The starting design is a nanobody of 122 residues, and its target is the NifU N-terminal domain-containing protein of Pediococcus stilesii, from the NIF system for FeS cluster assembly. Poses and binding changes alike are model predictions here, and experiments could disagree with them. Residues are numbered straight along each chain as shown, not by an antibody scheme.

Target sequence: MLESYTHQVELRNVECGDSFQVFALVEERQIKKISFVGEGCIISKASASMMIDSIHGTKIENIQKQVENFQNMILNKPFDENSLGDLVAFKSLNQFPTRVRCGMLPWHALIQILEEINE
Starting design: EVQLQASGGGLVQAGGSLRLSCAASGSLDDGYWRAWYRQSPGKERELVAKSNHRGSEVADSVKGRFTISNDAAKNTVDLQMNSLKPEDTAVYYCNAFKEFTIAGLEITYSVWGQGTQVTVSS

The nanobody sits mainly on its long CDR3 loop, which lies along a target strand. Backbone hydrogen bonds tie binder G104, E106, T108, S110 and W112 to target V14, R12, E10, Q8 and T6. Between them, binder L105, I107 and Y109 pack on the target: L105 on N13, L105 and H108; I107 on L11; Y109 on the strand and on helix residues Q112, I113 and E116. Binder E106 also forms a salt bridge with target R12, and binder K98 forms one with target E116. At the edge, binder E1 reaches target R29, while binder D29 lies near target E119, which has the same charge.

In each question below, a variant is compared with the reference, meaning the best design so far.

Q: The first variant carries two CDR3 swaps, G104D and Y109R. G104 pairs backbone to backbone with target V14. Y109 hydrogen-bonds to target H7 and packs on H7, V9, Q112, I113 and E116. What happens when both positions take charged side chains?

A: Computed binding goes down by a wide margin, and the starting design remains the reference. The model settles on no dependable pose, so no new contacts can be read. A likely reason is that arginine gives up the aromatic ring that packs against V9 and I113, though the two swaps are not separated.

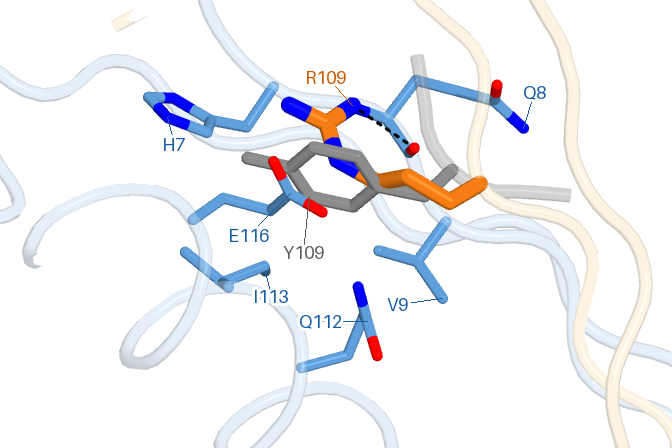
Y109R beside target residues H7, Q8, V9, Q112, I113 and E116, with the old side chain in gray, the new one in orange and the target in blue. Each close-up shows one of several predicted models, with close polar atoms joined by dashes; a bond that most other predictions lack is treated as absent in the text.

Q: Next come E106A and S110D. E106 pairs with the backbone of target R12, forms a salt bridge with R12 and packs on V14. S110 pairs with the backbone of target Q8. How does the loop fare with one charge removed and another added?

A: Down again, and by a lot: computed binding drops and the reference is unchanged. No reliable pose comes out of the model. Alanine has no charge to offer R12, which may account for part of the loss; the share due to S110D is unknown.

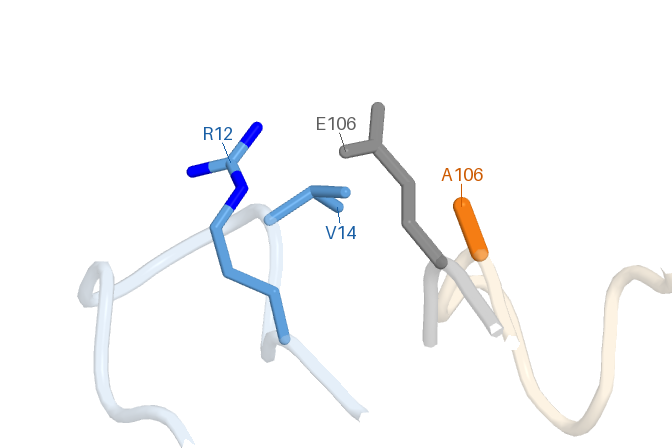
E106A laid onto the earlier design's pose, near target residues R12 and V14.

Q: This variant exchanges ring for chain and ring for ring: I107Y and Y109F. I107 packs on target L11. Y109 makes its hydrogen bond to H7 and packs on H7, V9, Q112, I113 and E116. Does the trade pay?

A: Computed binding goes up, and this variant becomes the reference. Y107 now packs on target V9, L11 and H108 and hydrogen-bonds to H108. F109 keeps all of the old packing but loses the bond to H7. Elsewhere, the backbone of binder V2 gains a hydrogen bond to E116, while Y32 and K98 lose their contacts with E116 and G104 loses its pairing with V14. The wider contact made by the larger Y107 probably helps, although the swaps came together.

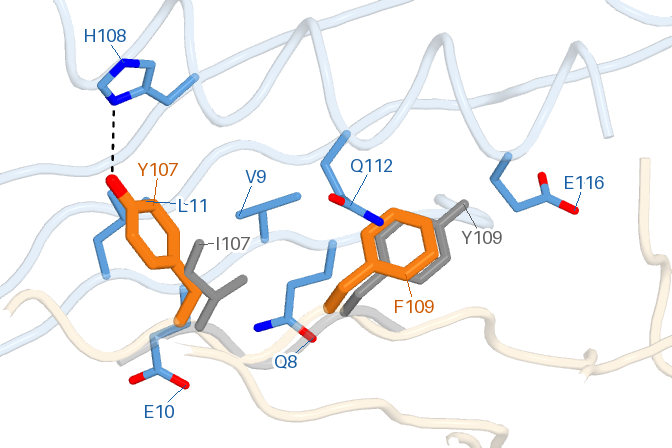
I107Y and Y109F among target residues Q8, V9, E10, L11, H108, Q112 and E116.

Q: F100Q and A103K are tried next, both in CDR3. F100 packs on target Q112, and A103 only grazes target R101. What do a polar side chain and a positive one do here?

A: A large loss: computed binding goes down, and the reference stays put. The predicted pose is too uncertain to show what either new side chain touches. Lysine would bring a positive charge near R101, which is also positive, so repulsion is one plausible cause.

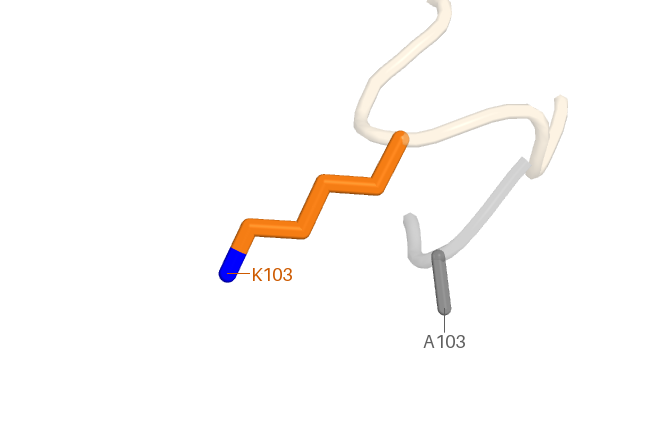
A103K laid onto the earlier design's pose, where no target residue is close enough to be drawn.

Q: Now two lysines go in, Y107K and V111K. In the reference, Y107 packs on target V9, L11 and H108 and hydrogen-bonds to H108, while V111 packs on H7 and E116. Can long, charged chains take over?

A: Computed binding goes down sharply, and neither swap is kept. The model cannot place this variant with confidence. Lysine's charge is probably a poor match for the greasy surface of V9 and L11, but V111K may share the blame.

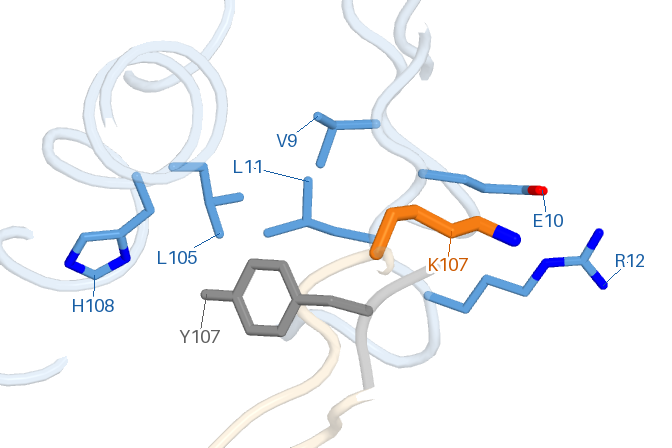
Y107K laid onto the earlier design's pose, near target residues V9, E10, L11, R12, L105 and H108.

Q: K98R keeps a positive charge, and A103D introduces a negative one. K98 has no steady target contact in the reference, and A103 only brushes target R101. Does either matter?

A: Computed binding goes up, and both swaps join the reference. R98 makes only a light touch on target Q112, while the backbone of D103 hydrogen-bonds to R101. The opposite charges of D103 and R101 may also favor each other, though the pair of swaps is not split.

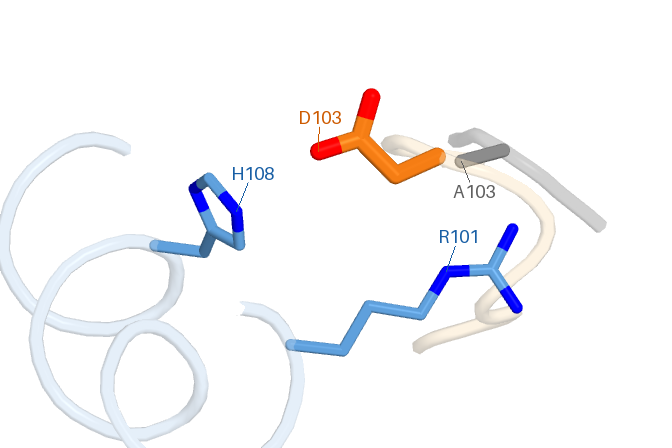
A103D near target residues R101 and H108.

Q: V58Y lies in CDR2, where V58 has no steady contact with the target. With it comes E106D, at the residue that pairs with the backbone of target R12 and forms a salt bridge with it. Is a shorter acid enough?

A: Computed binding goes down, plainly but not drastically, and the reference holds. Y58 still finds no steady contact. D106 keeps the backbone pairing with R12 but loses the salt bridge, probably because its side chain is shorter.

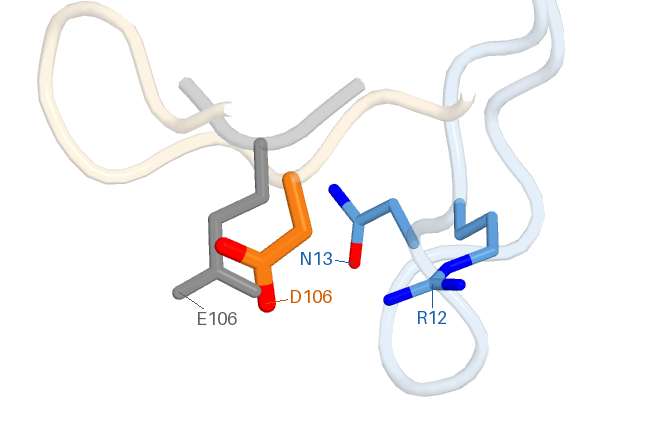
E106D near target residues R12 and N13.

Q: R98P and L105E are next. R98 lightly touches target Q112, whereas binder L105 packs on target L11 and L105. What follows when the first becomes rigid and the second acidic?

A: The drop in computed binding is large, and the reference survives intact. With no trustworthy pose, the new contacts stay unknown. Putting a negative charge against two leucines is a likely cost, but the proline could contribute too.

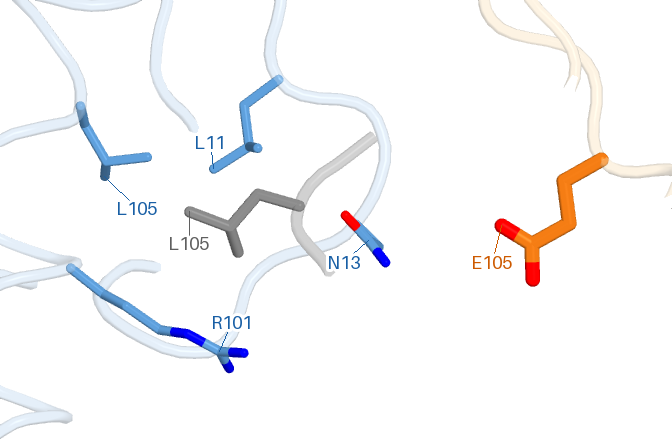
L105E laid onto the earlier design's pose, near target residues L11, N13, R101 and L105.

Q: The same leucine is now cut back with L105G, alongside S110N. Binder L105 packs on target L11 and L105, and S110 pairs with the backbone of target Q8. How much does the loop depend on them?

A: Computed binding falls a long way, so the reference does not change. Again the model commits to no pose. Glycine has no side chain to cover the target's leucines, which fits the loss, but S110N is not tested apart from it.

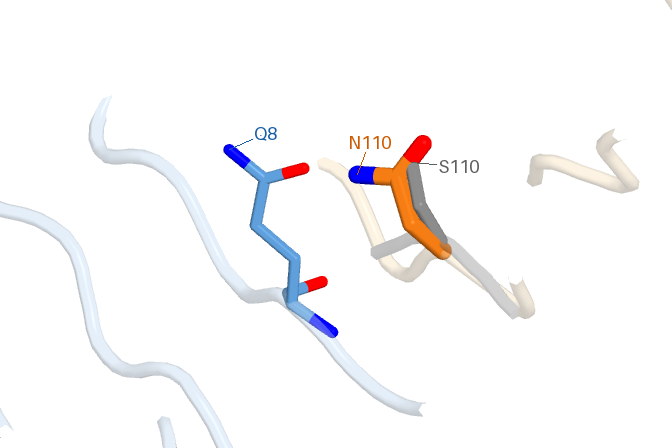
S110N laid onto the earlier design's pose, beside target residue Q8.

Q: A larger ring arrives with F100W, and D103N removes a charge. F100 packs on target V9 and Q112, and the backbone of D103 hydrogen-bonds to target R101. Does more aromatic surface help?

A: It does not here: computed binding goes down heavily, and the reference keeps F100 and D103. The complex has no well-defined pose in the model. Tryptophan's extra bulk may not fit, but the missing charge at 103 could matter as well.

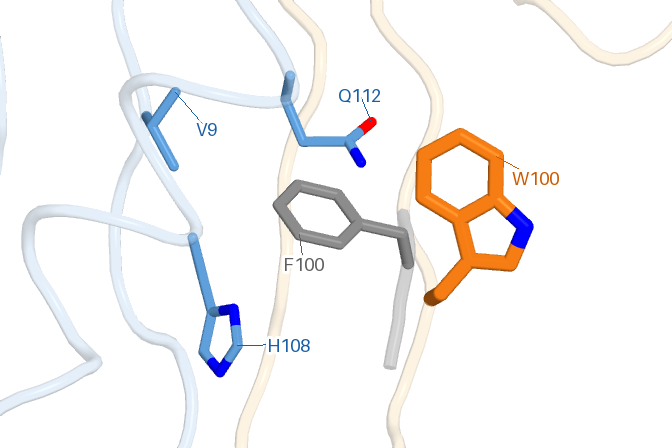
F100W laid onto the earlier design's pose, near target residues V9, H108 and Q112.

Q: F100Y and V111T are both small changes that add a hydroxyl group. F100 packs on target V9 and Q112, and V111 packs on target E116. Will the loop tolerate them?

A: Even these cost a great deal: computed binding goes far down, and the reference stands. No firm pose emerges. Both swaps add polarity where a nonpolar side chain was packing, which may be the problem, yet the known contacts do not explain so large an effect.

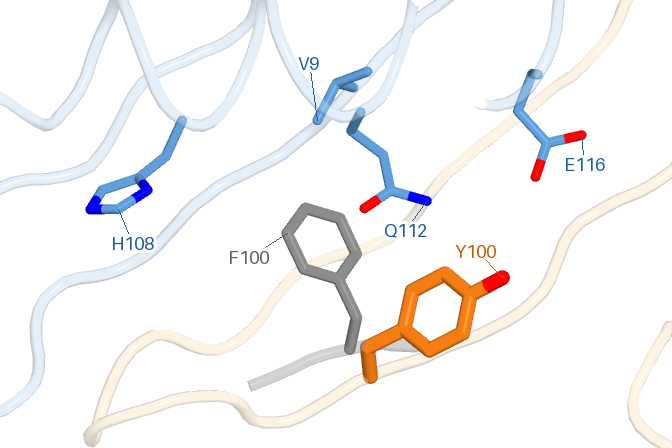
F100Y near target residues V9, H108, Q112 and E116.

Q: G31S sits in CDR1, where G31 has no steady target contact. L105I reshapes a side chain that packs on target L11 and L105. Can such modest swaps move anything?

A: They do, since computed binding goes up and the variant becomes the new reference. S31 still makes no steady contact, and I105 packs on the same two leucines. The contacts therefore do not explain the gain, and it cannot be assigned to either swap.

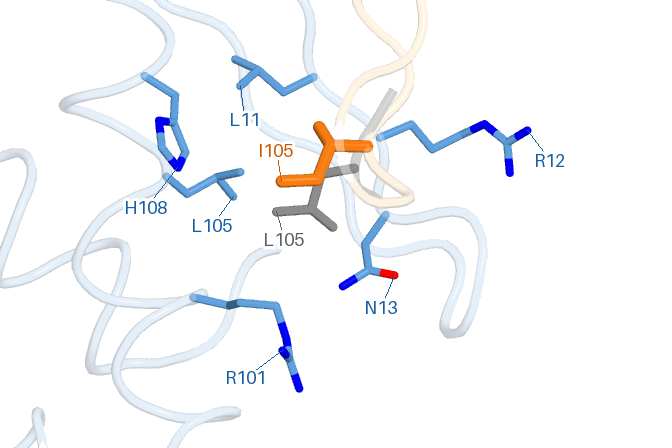
L105I near target residues L11, R12, N13, R101, L105 and H108.

Q: F100E and T108Y are paired next. F100 packs on target Q112. T108 pairs with the backbone of target E10 and also packs on it. What do an acid and a large ring do in these places?

A: Computed binding goes down by a large amount, and the reference is retained. E100 merely grazes Q112. Y108 keeps the backbone pairing but not the packing on E10, while I105 gains contact with H108. Losing the ring at 100 probably hurts, with T108Y a possible partner in the loss.

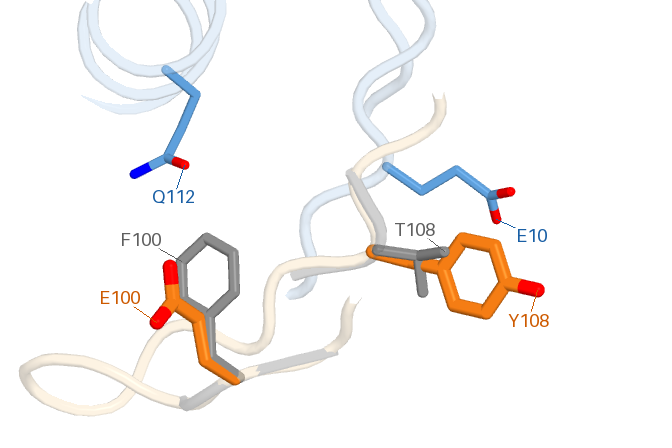
F100E and T108Y near target residues E10 and Q112.

Q: F109H keeps a ring but makes it more polar, and S110N returns with a new partner. F109 packs on target H7, V9, Q112, I113 and E116, and S110 pairs with the backbone of Q8. Can added polar contacts make up for lost packing?

A: Not in this case. Computed binding goes down, though less steeply than in many variants, and the reference remains. H109 keeps V9, Q112 and E116 but loses H7 and I113. N110 keeps its pairing, packs on Q8 and adds a side-chain bond to the Q8 backbone. R98 gains a salt bridge with E119, and V111 packs on E116. The smaller, more polar ring at 109 is the likely weakness.

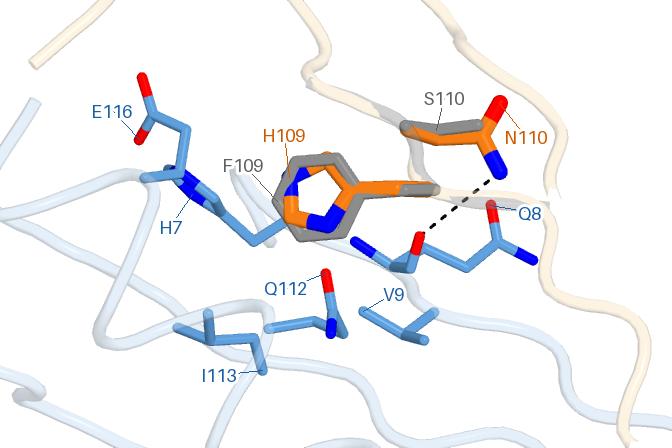
F109H and S110N among target residues H7, Q8, V9, Q112, I113 and E116.

Q: R98Y and E106V swap two charged residues for uncharged ones. R98 touches target Q112 lightly. E106 pairs with the backbone of target R12, holds its salt bridge and packs on V14. Where does the nanobody go?

A: It moves to a different pose, and computed binding goes down steeply, leaving the reference in place. Y98 packs on target P97 and hydrogen-bonds to the backbone of N94, while V106 has no steady contact. Valine cannot form the salt bridge with R12, which may help explain the shift.

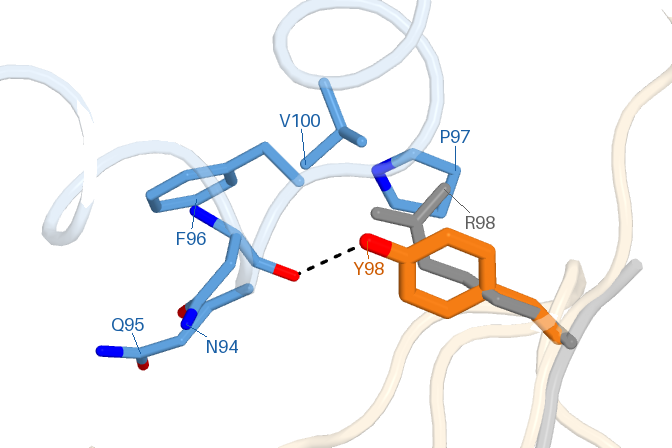
R98Y with the old binder laid onto the new pose, near target residues N94, Q95, F96, P97 and V100.

The overall best design is therefore the reference with G31S, K98R, A103D, L105I, I107Y and Y109F. Its computed binding is far above that of the starting design, and its predicted interface is confident.

Final design: EVQLQASGGGLVQAGGSLRLSCAASGSLDDSYWRAWYRQSPGKERELVAKSNHRGSEVADSVKGRFTISNDAAKNTVDLQMNSLKPEDTAVYYCNAFREFTIDGIEYTFSVWGQGTQVTVSS

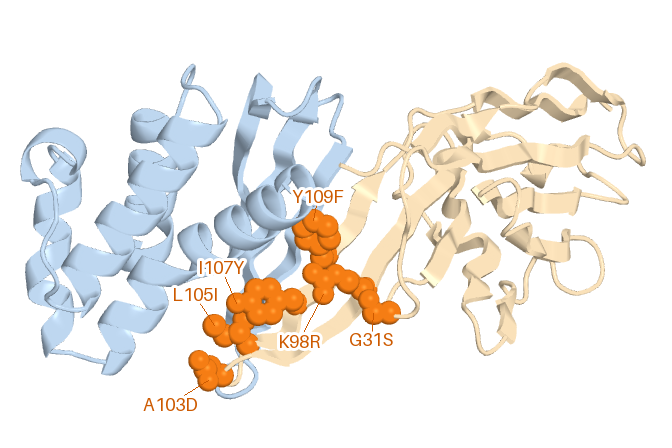
The whole final complex, with the target in pale blue, the binder in pale orange and the side chains that differ from the start as orange spheres.

What does this target want from a binder? The predictions favor a loop that pairs with the strand from T6 to V14 and sets nonpolar and aromatic side chains against L11, V9 and the helix residues L105, H108, Q112 and I113. At binder 105, they favor leucine or isoleucine; glycine and glutamate come with large losses. At 107, tyrosine belongs to a winning pair, and lysine to a losing one. At 109, phenylalanine serves best, while histidine and arginine accompany losses. Position 100 favors phenylalanine: glutamine, glutamate, tryptophan and tyrosine all appear in variants that fall far.

Position 106 wants glutamate, long enough and negative enough to hold R12. Aspartate comes with a plain loss, alanine and valine with large ones. Aspartate at 103, near R101, is part of a gain, while lysine and asparagine there appear only in losing pairs. Valine at 111 is best left alone on present evidence, and S110N shows that an extra hydrogen bond need not raise computed binding.

The main things to avoid are charge on the nonpolar patch and loss of the acid facing R12. Every variant here combines two swaps, so these lessons describe patterns, not proven effects of single residues.